# Fitting a Nanobody to a Cupin Surface

How does a binder grip a surface made largely of small side chains, exposed backbone and scattered hydrophobic groups? Nonpolar atoms need close partners, while polar groups that give up water need hydrogen bonds in return. That is the problem posed by this site on a cupin domain-containing protein from Pseudomonadota. Nothing here is measured: every structure and outcome is a computed prediction.

The target sequence: MVYQILDKSWRDRNLQWEPYSCDGRKQVEIFWLYDDRANGVGPCAALLRYTPGAFVPTHLHVGTELILVLEGELTNDSGCHSAGTLEICPAGSAHSLSSTQGCVFLVIWEQPVQLLSEPI

The starting nanobody (VHH): QVQLQESGGGLVQAGGSLRLSCAASGTNESLLYMGWYRQAPGKERELVAGITIKGSTLYADSVKSRFTISRDNAKNTVYLQMNSLKPEDTAVYYCAAIRKGGAEPQYWGQGTQVTVSS

Backbone model:
């Protein structure tokens, strides 16, 4: 499959967003690119859409997470980041994310994240 | 099979201090995350403080500025310095850890009692 993810008109015509509330996410939608997980372990990738006021609470990166902002602004612990920003979250790092006005970003997970605010 | 051993709990008067330790054994690799959680009678277990292998820390709002978490990665040991203790800090304190990999990466200690008297 070939995706023109930088082209907003292409995304608006071709993507079907699903709600995504895992790991305490609020007002987040997903379009899966690939999901090679088995029993909650392994890599996956998606486009995420944060609608205005969306967030995810603090979580641990068990593997590297790569984030590329495609549209709007994404807020992390170091500030607010616009389209074209690439964030690399190595294994053993943690952050929370939010977006006041909404955004779309590519995410690549080597492994699923772990929520730290609730015991499992 | 990671095992977590807490120590340092006990009885202390309000305004006092305690230092908790948690040593991990049963693994050769450093743990990605170690944290302290507490459960008071009749309440849900809650996060107190956590620290990642990269040194990032997180704290519950109720303990910010009073508690300090630190870790020694070489010893797989985490510490919680608890200052200015209040009666509402009374709880069983549990050490938790997350290791890389596996379907069950999370580990818990048996807990240590902290009692803060007026």
């Amino acid at each position: 499959m070939v995706y023109q993810i930088l082209d907003k008109s292409w995304r608006d015509r071709n993507l079907q967003w699903e709600p995504y509330s895992c790991d305490g996410r609020k007002q987040v939608e997903i379009f899966w690119l690939y999901d090679d997980r088995a029993n909650g372990v392994g890599p996956c990738a998606a486009l995420l859409r944060y609608t205005p006021g969306a967030f995810v609470p603090t979580h641990l990166h068990v593997g590297t997470e790569l984030i590329l902002v495609l549209e709007g602004e994404l807020t992390n612990d170091s500030g607010c980041h616009s389209a074209g920003t690439l964030e690399i979250c190595p294994a053993g790092s943690a952050h929370s994310l939010s977006s006041t006005q909404g955004c779309v970003f590519l995410v690549i997970w080597e492994q699923p994240v772990q929520l730290l605010s609730e015991p499992i | 099979q990671v095992q977590l051993q807490e120590s340092g709990g006990g009885l202390v008067q309000a305004g006092g201090s305690l230092r908790l330790s948690c040593a991990a054994s049963g693994t050769n690799e450093s743990l990605l995350y170690m944290g302290w959680y507490r459960q008071a009678p009749g309440k849900e277990r809650e996060l107190v403080a956590g620290i990642t292998i990269k040194g990032s820390t997180l704290y519950a709002d109720s303990v910010k500025s009073r508690f300090t978490i630190s870790r020694d990665n070489a010893k797989n040991t985490v510490y919680l310095q608890m200052n200015s203790l209040k009666p509402e800090d009374t709880a069983v304190y549990y050490c938790a850890a997350i290791r890389k990999g596996g379907a069950e990466p999370q580990y818990w200690g048996q807990g240590t009692q902290v009692t803060v008297s007026s």

Numbering runs sequentially along each chain rather than by an antibody scheme, and residues are the nanobody's unless identified as the target's. Each mutant is built from and compared with the working design, the best so far.

## CDR3 and CDR1

I98 in CDR3 rests against target L60 and Q114. What does the larger ring of I98W do here?

Prediction: The replacement is computed to be strongly unfavorable. No reliable bound arrangement emerges, possibly because the indole is hard to fit where isoleucine sat.

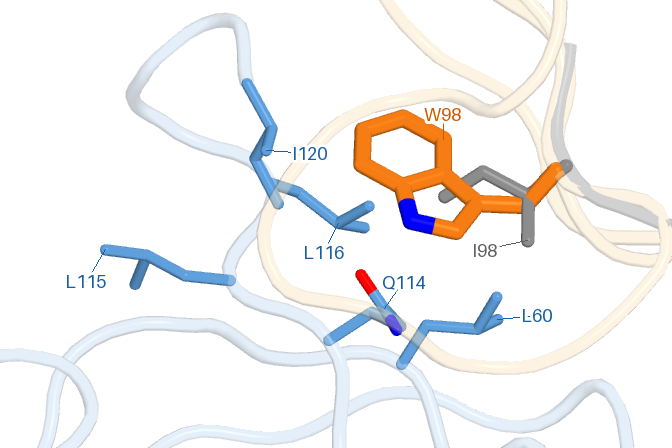
I98W laid onto the earlier design's pose near target L60 and Q114, with the old side chain gray, the new one orange and target residues blue. Dashes in these pictures mark polar contacts in a single prediction; some don't hold up in repeat predictions, and the text doesn't count them.

L32 in CDR1 lies against target V62 and G92, while G102 in CDR3 grazes target V41. How do L32K and G102A fare together?

Prediction: Predicted affinity falls sharply, and the nanobody's placement becomes uncertain. A charge at a nonpolar contact could be responsible, as could the loss of glycine's flexibility.

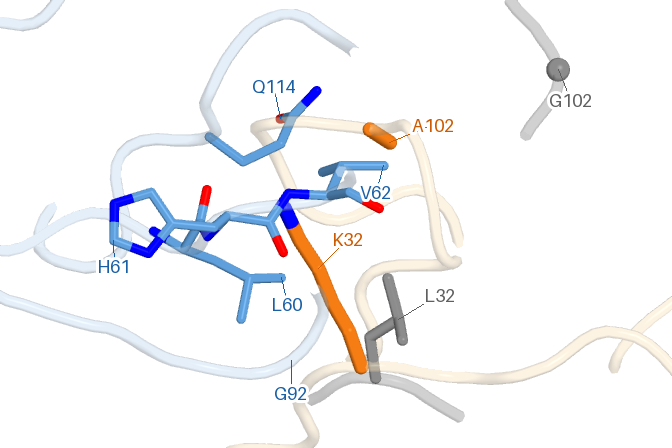
L32K and G102A laid onto the earlier pose, near target V62 and G92.

Q106 in CDR3 hydrogen-bonds to target Q114 and contacts target I120. What follows from Q106W?

Prediction: This replacement is predicted to strengthen binding, and it enters the working design. W106 keeps both partners and adds target L116 and P119. The indole probably suits this spot because it can donate a hydrogen bond while covering nonpolar surface.

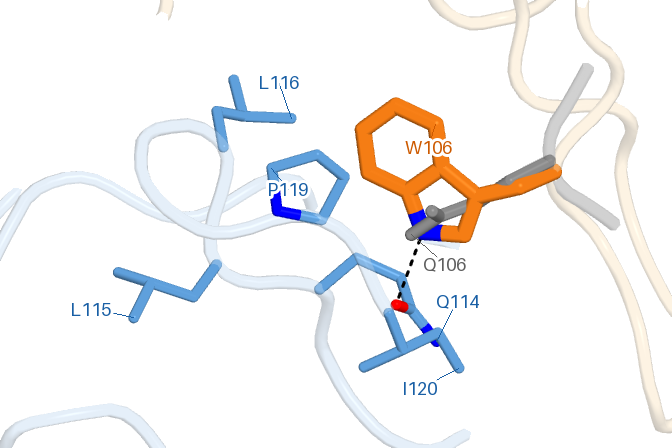
Q106W with target Q114, L116, P119 and I120.

## CDR2 and the neighboring CDR3 loop

I53 in CDR2 sits against target G92. What happens when I53S makes it small and polar?

Prediction: The change is predicted to be harmless but no advance, so it is not kept. S53 only brushes target A91 and G92, while K54 gains a backbone-to-backbone hydrogen bond with target G92. The loss and gain may cancel.

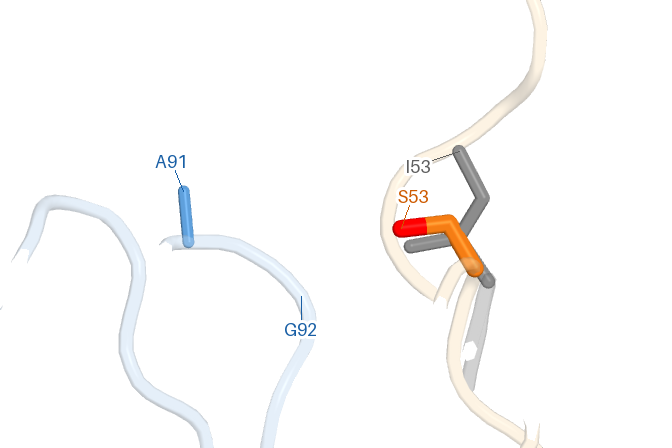
I53S beside target A91 and G92.

T52 in CDR2 contacts target L60 and hydrogen-bonds to the backbone of target G92. How does the interface respond to T52I?

Prediction: It is predicted to weaken binding greatly, leaving no dependable model of the complex. Isoleucine is larger than threonine and may crowd the target's backbone.

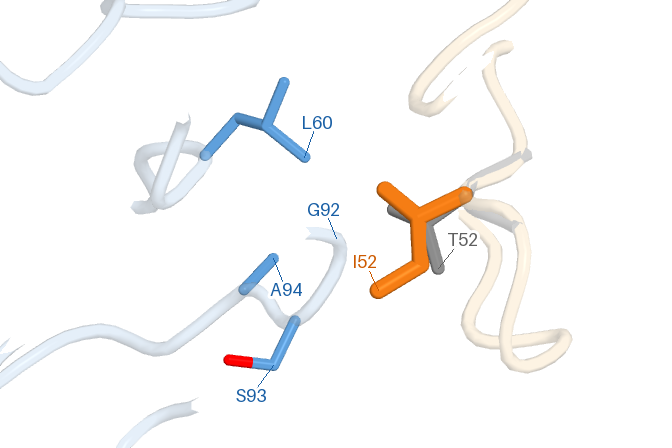
T52I laid onto the earlier pose, near target L60, G92 and A94.

I53 leans on target G92, and G101 in CDR3 just reaches target V62. What about I53V with G101R?

Prediction: The pair is computed to be highly unfavorable, and the mutant cannot be placed with confidence. Since position 53 accepts serine, the bulky, charged arginine is the likelier cause, though it is not tested alone.

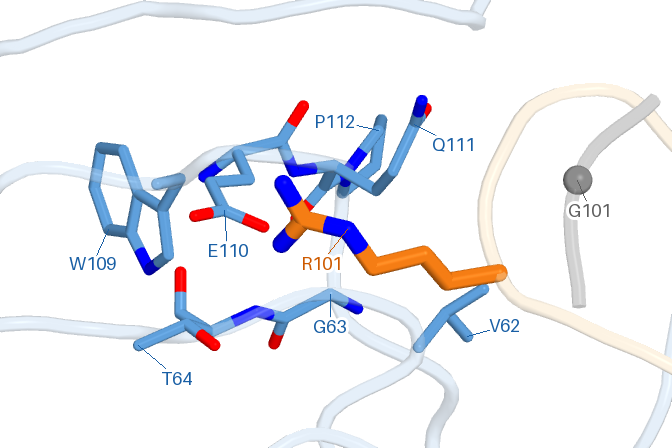
G101R laid onto the earlier pose, near target V62, E110 and Q111.

L58 in CDR2 meets target L116, whereas R99 in CDR3 has no consistent partner. Where do L58V and R99K lead?

Prediction: Predicted affinity stays about level, and neither is retained. V58 skims target T58 and L116, and K99 skims target V62. Both replacements preserve their chemical class, which may limit the effect.

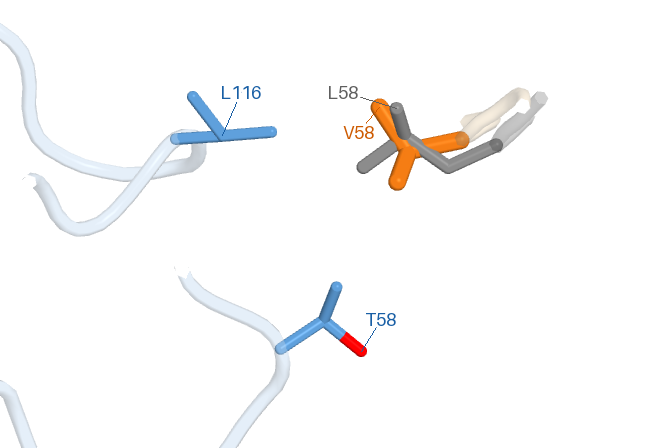
L58V with target T58 and L116.

In CDR2, K54 lies against target P90 and G92, while S56 makes no lasting contact. What comes of K54L plus S56T?

Prediction: Predicted affinity rises, and both join W106 in the working design. L54 contacts target G92 and S93, while T56 still lacks a regular partner. Leucine may suit this uncharged stretch better than lysine, but the credit cannot be divided between the replacements.

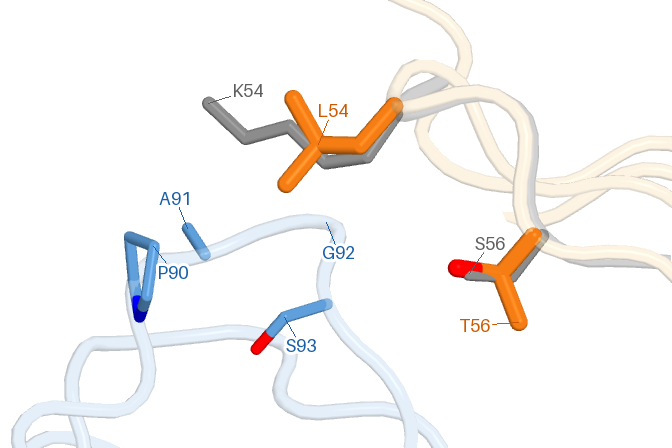
K54L and S56T near target P90, G92 and S93.

K100 in CDR3 makes only glancing contact with target V62. Does K100R matter?

Prediction: The replacement is computed to be neutral and is left behind. R100 lightly touches target A91, so one marginal contact seems to replace another.

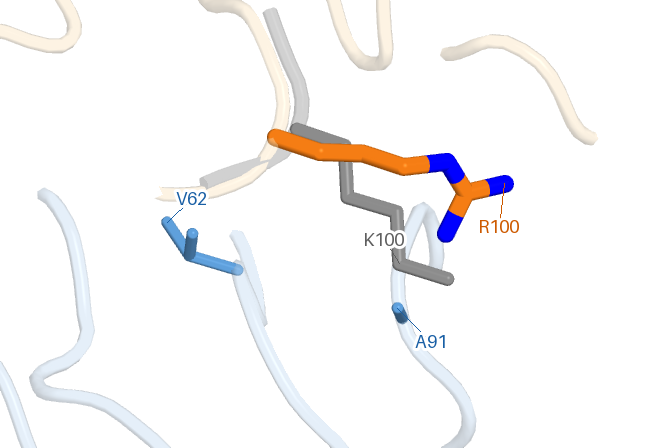
K100R with target V62 and A91.

I53 still rests on target G92. What if I53L moves the side chain's branch point?

Prediction: Modelled binding hardly changes, and isoleucine stays. L53 loosens its contact with target G92, L54 gains a backbone hydrogen bond to that residue, and T56 settles against target A94. As with serine, the neighbors appear to compensate.

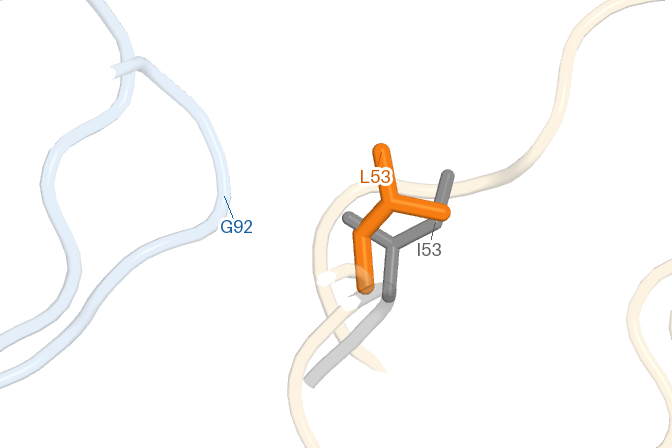
I53L beside target G92.

## Around target L60 and G92

I98 contacts target L60 and Q114, now in a design carrying W106, L54 and T56. What does I98W do in this setting?

Prediction: It is predicted to be harmful, though less severely than before. This time the complex is modelled with W98 against target L60, V62 and Q114. Reaching an extra residue brings no benefit, perhaps because the ring fits awkwardly.

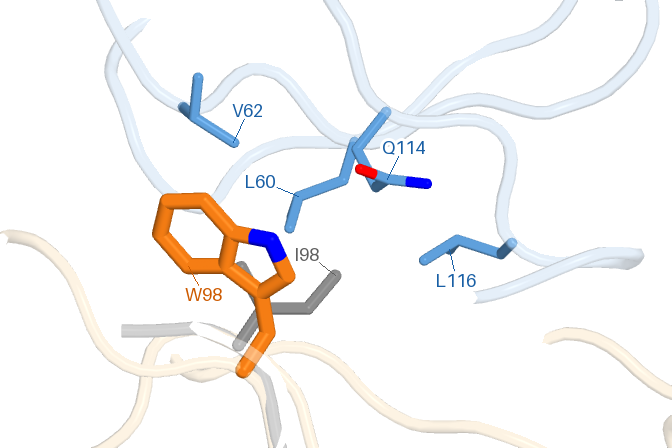
I98W with target L60, V62 and Q114.

T52 touches target L60 and bonds to the backbone of target G92. How does a long, flexible side chain fare in T52M?

Prediction: Predicted affinity falls. M52 lies against target G92, A94 and L116, giving up the hydrogen bond and the contact with target L60. Together with isoleucine, this suggests limited room at position 52.

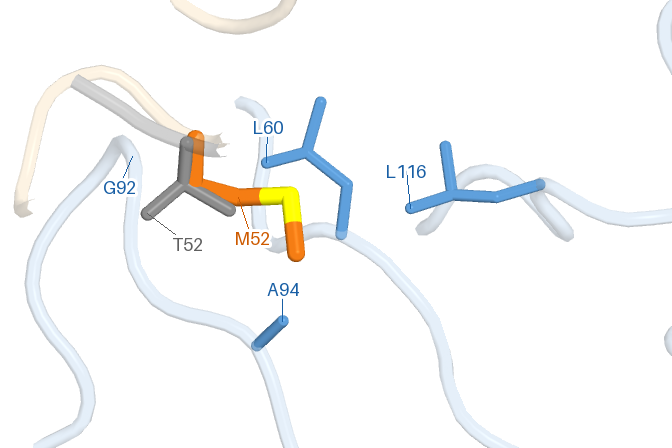
T52M among target L60, G92, A94 and L116.

L54 covers target G92 and S93, and L58 meets target L116. What is the effect of L54I with L58Y?

Prediction: Together they are predicted to weaken binding substantially. I54 keeps the same partners, Y58 contacts target T58 and A94 and hydrogen-bonds to the latter's backbone, and L32 picks up target L60. However, position 58 leaves target L116, and W106 loses its hydrogen bond to target Q114 and its contact with target I120. The local gains may come from a shift of the nanobody that costs more elsewhere.

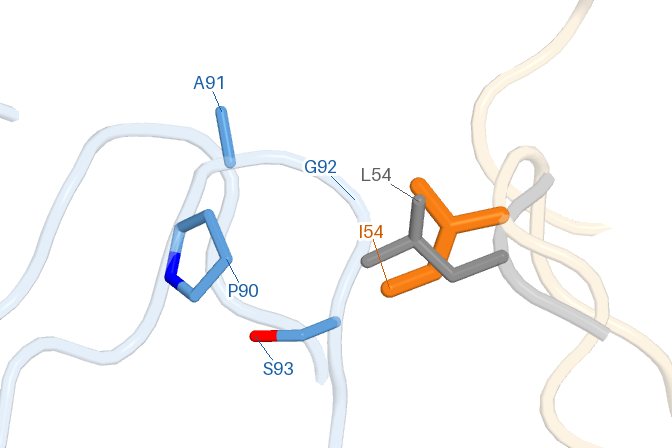
L54I near target P90, G92 and S93.

T52 still has its contact with target L60 and its hydrogen bond to target G92. What happens when T52A trims it to a methyl group?

Prediction: The replacement is computed to be favorable and is carried forward. A52 only grazes target L60, G92 and A94. Yet L54 gains contact with target P90 and a backbone-to-backbone hydrogen bond with target G92, and T56 bonds to the backbone of target A94. A smaller residue plausibly lets the whole loop seat better. The bond from position 54 is unlikely to be the full explanation, since it also appears in the neutral mutants at position 53.

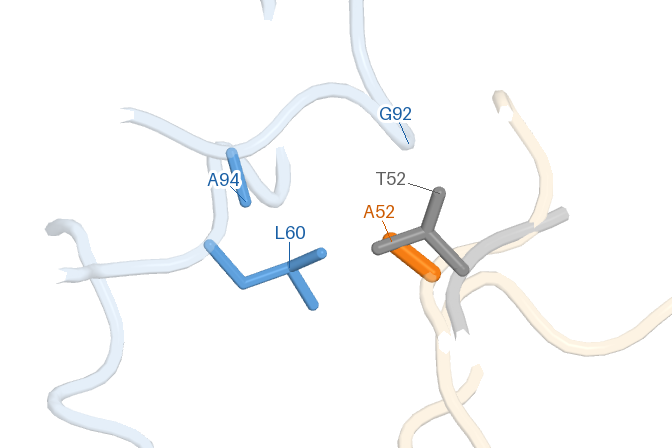
T52A with target L60, G92 and A94.

## Around target V62 and the C-terminal segment

G101 makes faint contact with target V62. What does adding a side chain through G101I do?

Prediction: It is predicted to make little difference, and glycine remains. I101 finds no stable partner, so the added hydrophobic surface apparently goes unused.

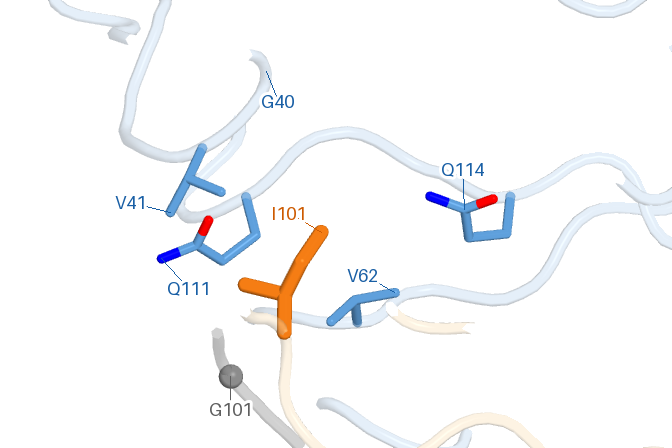
G101I with target V41, V62 and Q111.

W106 hydrogen-bonds to target Q114 and spreads across it and target L116, P119 and I120. How does the amide of W106N compare?

Prediction: Predicted affinity falls steeply. N106 merely brushes target I120, and framework W108 moves from target P119 to target I120. Asparagine can form hydrogen bonds, but it is probably too short to make the one that glutamine and tryptophan share, and it covers much less surface than the indole.

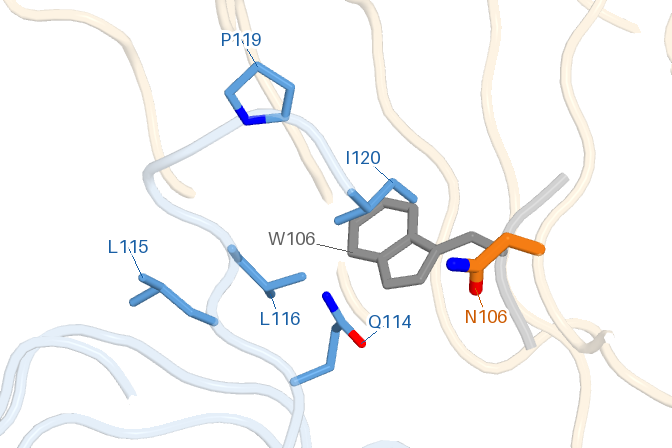
W106N with target Q114, L116, P119 and I120.

Y33 in CDR1 spans target L60 and L116, while L54 lies along target P90, G92 and S93 with its backbone bonded to the glycine. What do Y33R and L54F bring?

Prediction: The combination is predicted to be very harmful, with no trustworthy binding geometry. Arginine would put a charge beside hydrophobic leucines, and phenylalanine might crowd the target's backbone. Either could account for the result.

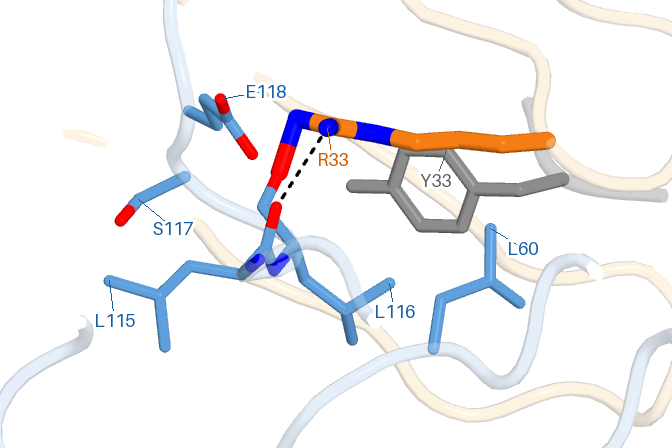
Y33R laid onto the earlier pose, near target L60 and L116.

L32 now nestles against target V62, A91 and G92, and G101 skims target V62. How does a mutant with L32P and G101M behave?

Prediction: It is computed to be markedly unfavorable. P32 has only faint contact with target L60 and G92, M101 grazes target V62, and W106 loses its hydrogen bond to target Q114. Because position 101 tolerates isoleucine, suspicion falls on proline, which removes leucine's packing and constrains the backbone, but its effect is not isolated.

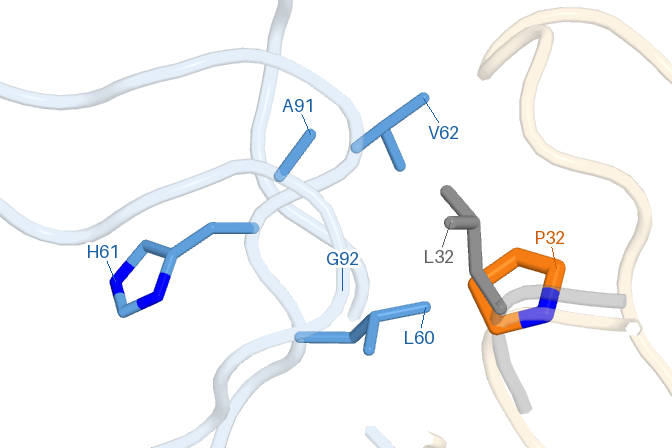
L32P near target L60, V62, A91 and G92.

## The whole interface

The best design carries T52A, K54L, S56T and Q106W. It is predicted to bind far better than the starting nanobody, and its interface is modelled with confidence.

The final sequence: QVQLQESGGGLVQAGGSLRLSCAASGTNESLLYMGWYRQAPGKERELVAGIAILGTTLYADSVKSRFTISRDNAKNTVYLQMNSLKPEDTAVYYCAAIRKGGAEPWYWGQGTQVTVSS

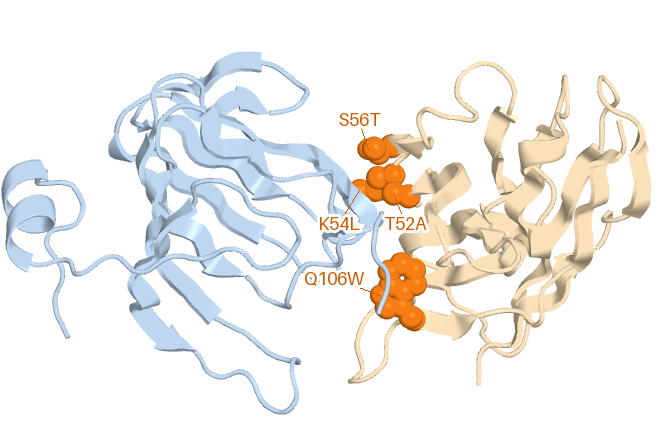
The final complex, with the target pale blue, the binder pale orange and side chains that differ from the start as orange spheres.

What, then, does this target want? Along its C-terminal segment, the predictions favor tryptophan at binder position 106, combining a hydrogen bond to target Q114 with broad nonpolar contact. The framework assists: Y37 bonds to the backbone of target L116, Y37 and W108 meet target P119, and L47 meets target S117.

Near target G92 and A94, they favor a small residue at 52, with leucine at 54 and threonine at 56 hydrogen-bonding to the target's backbone. Those last two are supported only as a pair. Over target L60, V62 and L116, the favored design keeps the hydrophobic cover of L32, Y33, L58 and I98.

The predictions argue against enlarging position 52, putting tryptophan at 98 or shortening 106 to asparagine. With less certainty, because the replacements come in pairs, they also disfavor positive charge at 32, 33 or 101, proline at 32, and L54I combined with L58Y. Positions 53, 99, 100 and 101 accept some changes without predicted gain. Overall, the predictions favor side chains that let both CDR2 and W106 stay seated over those that simply add a local contact.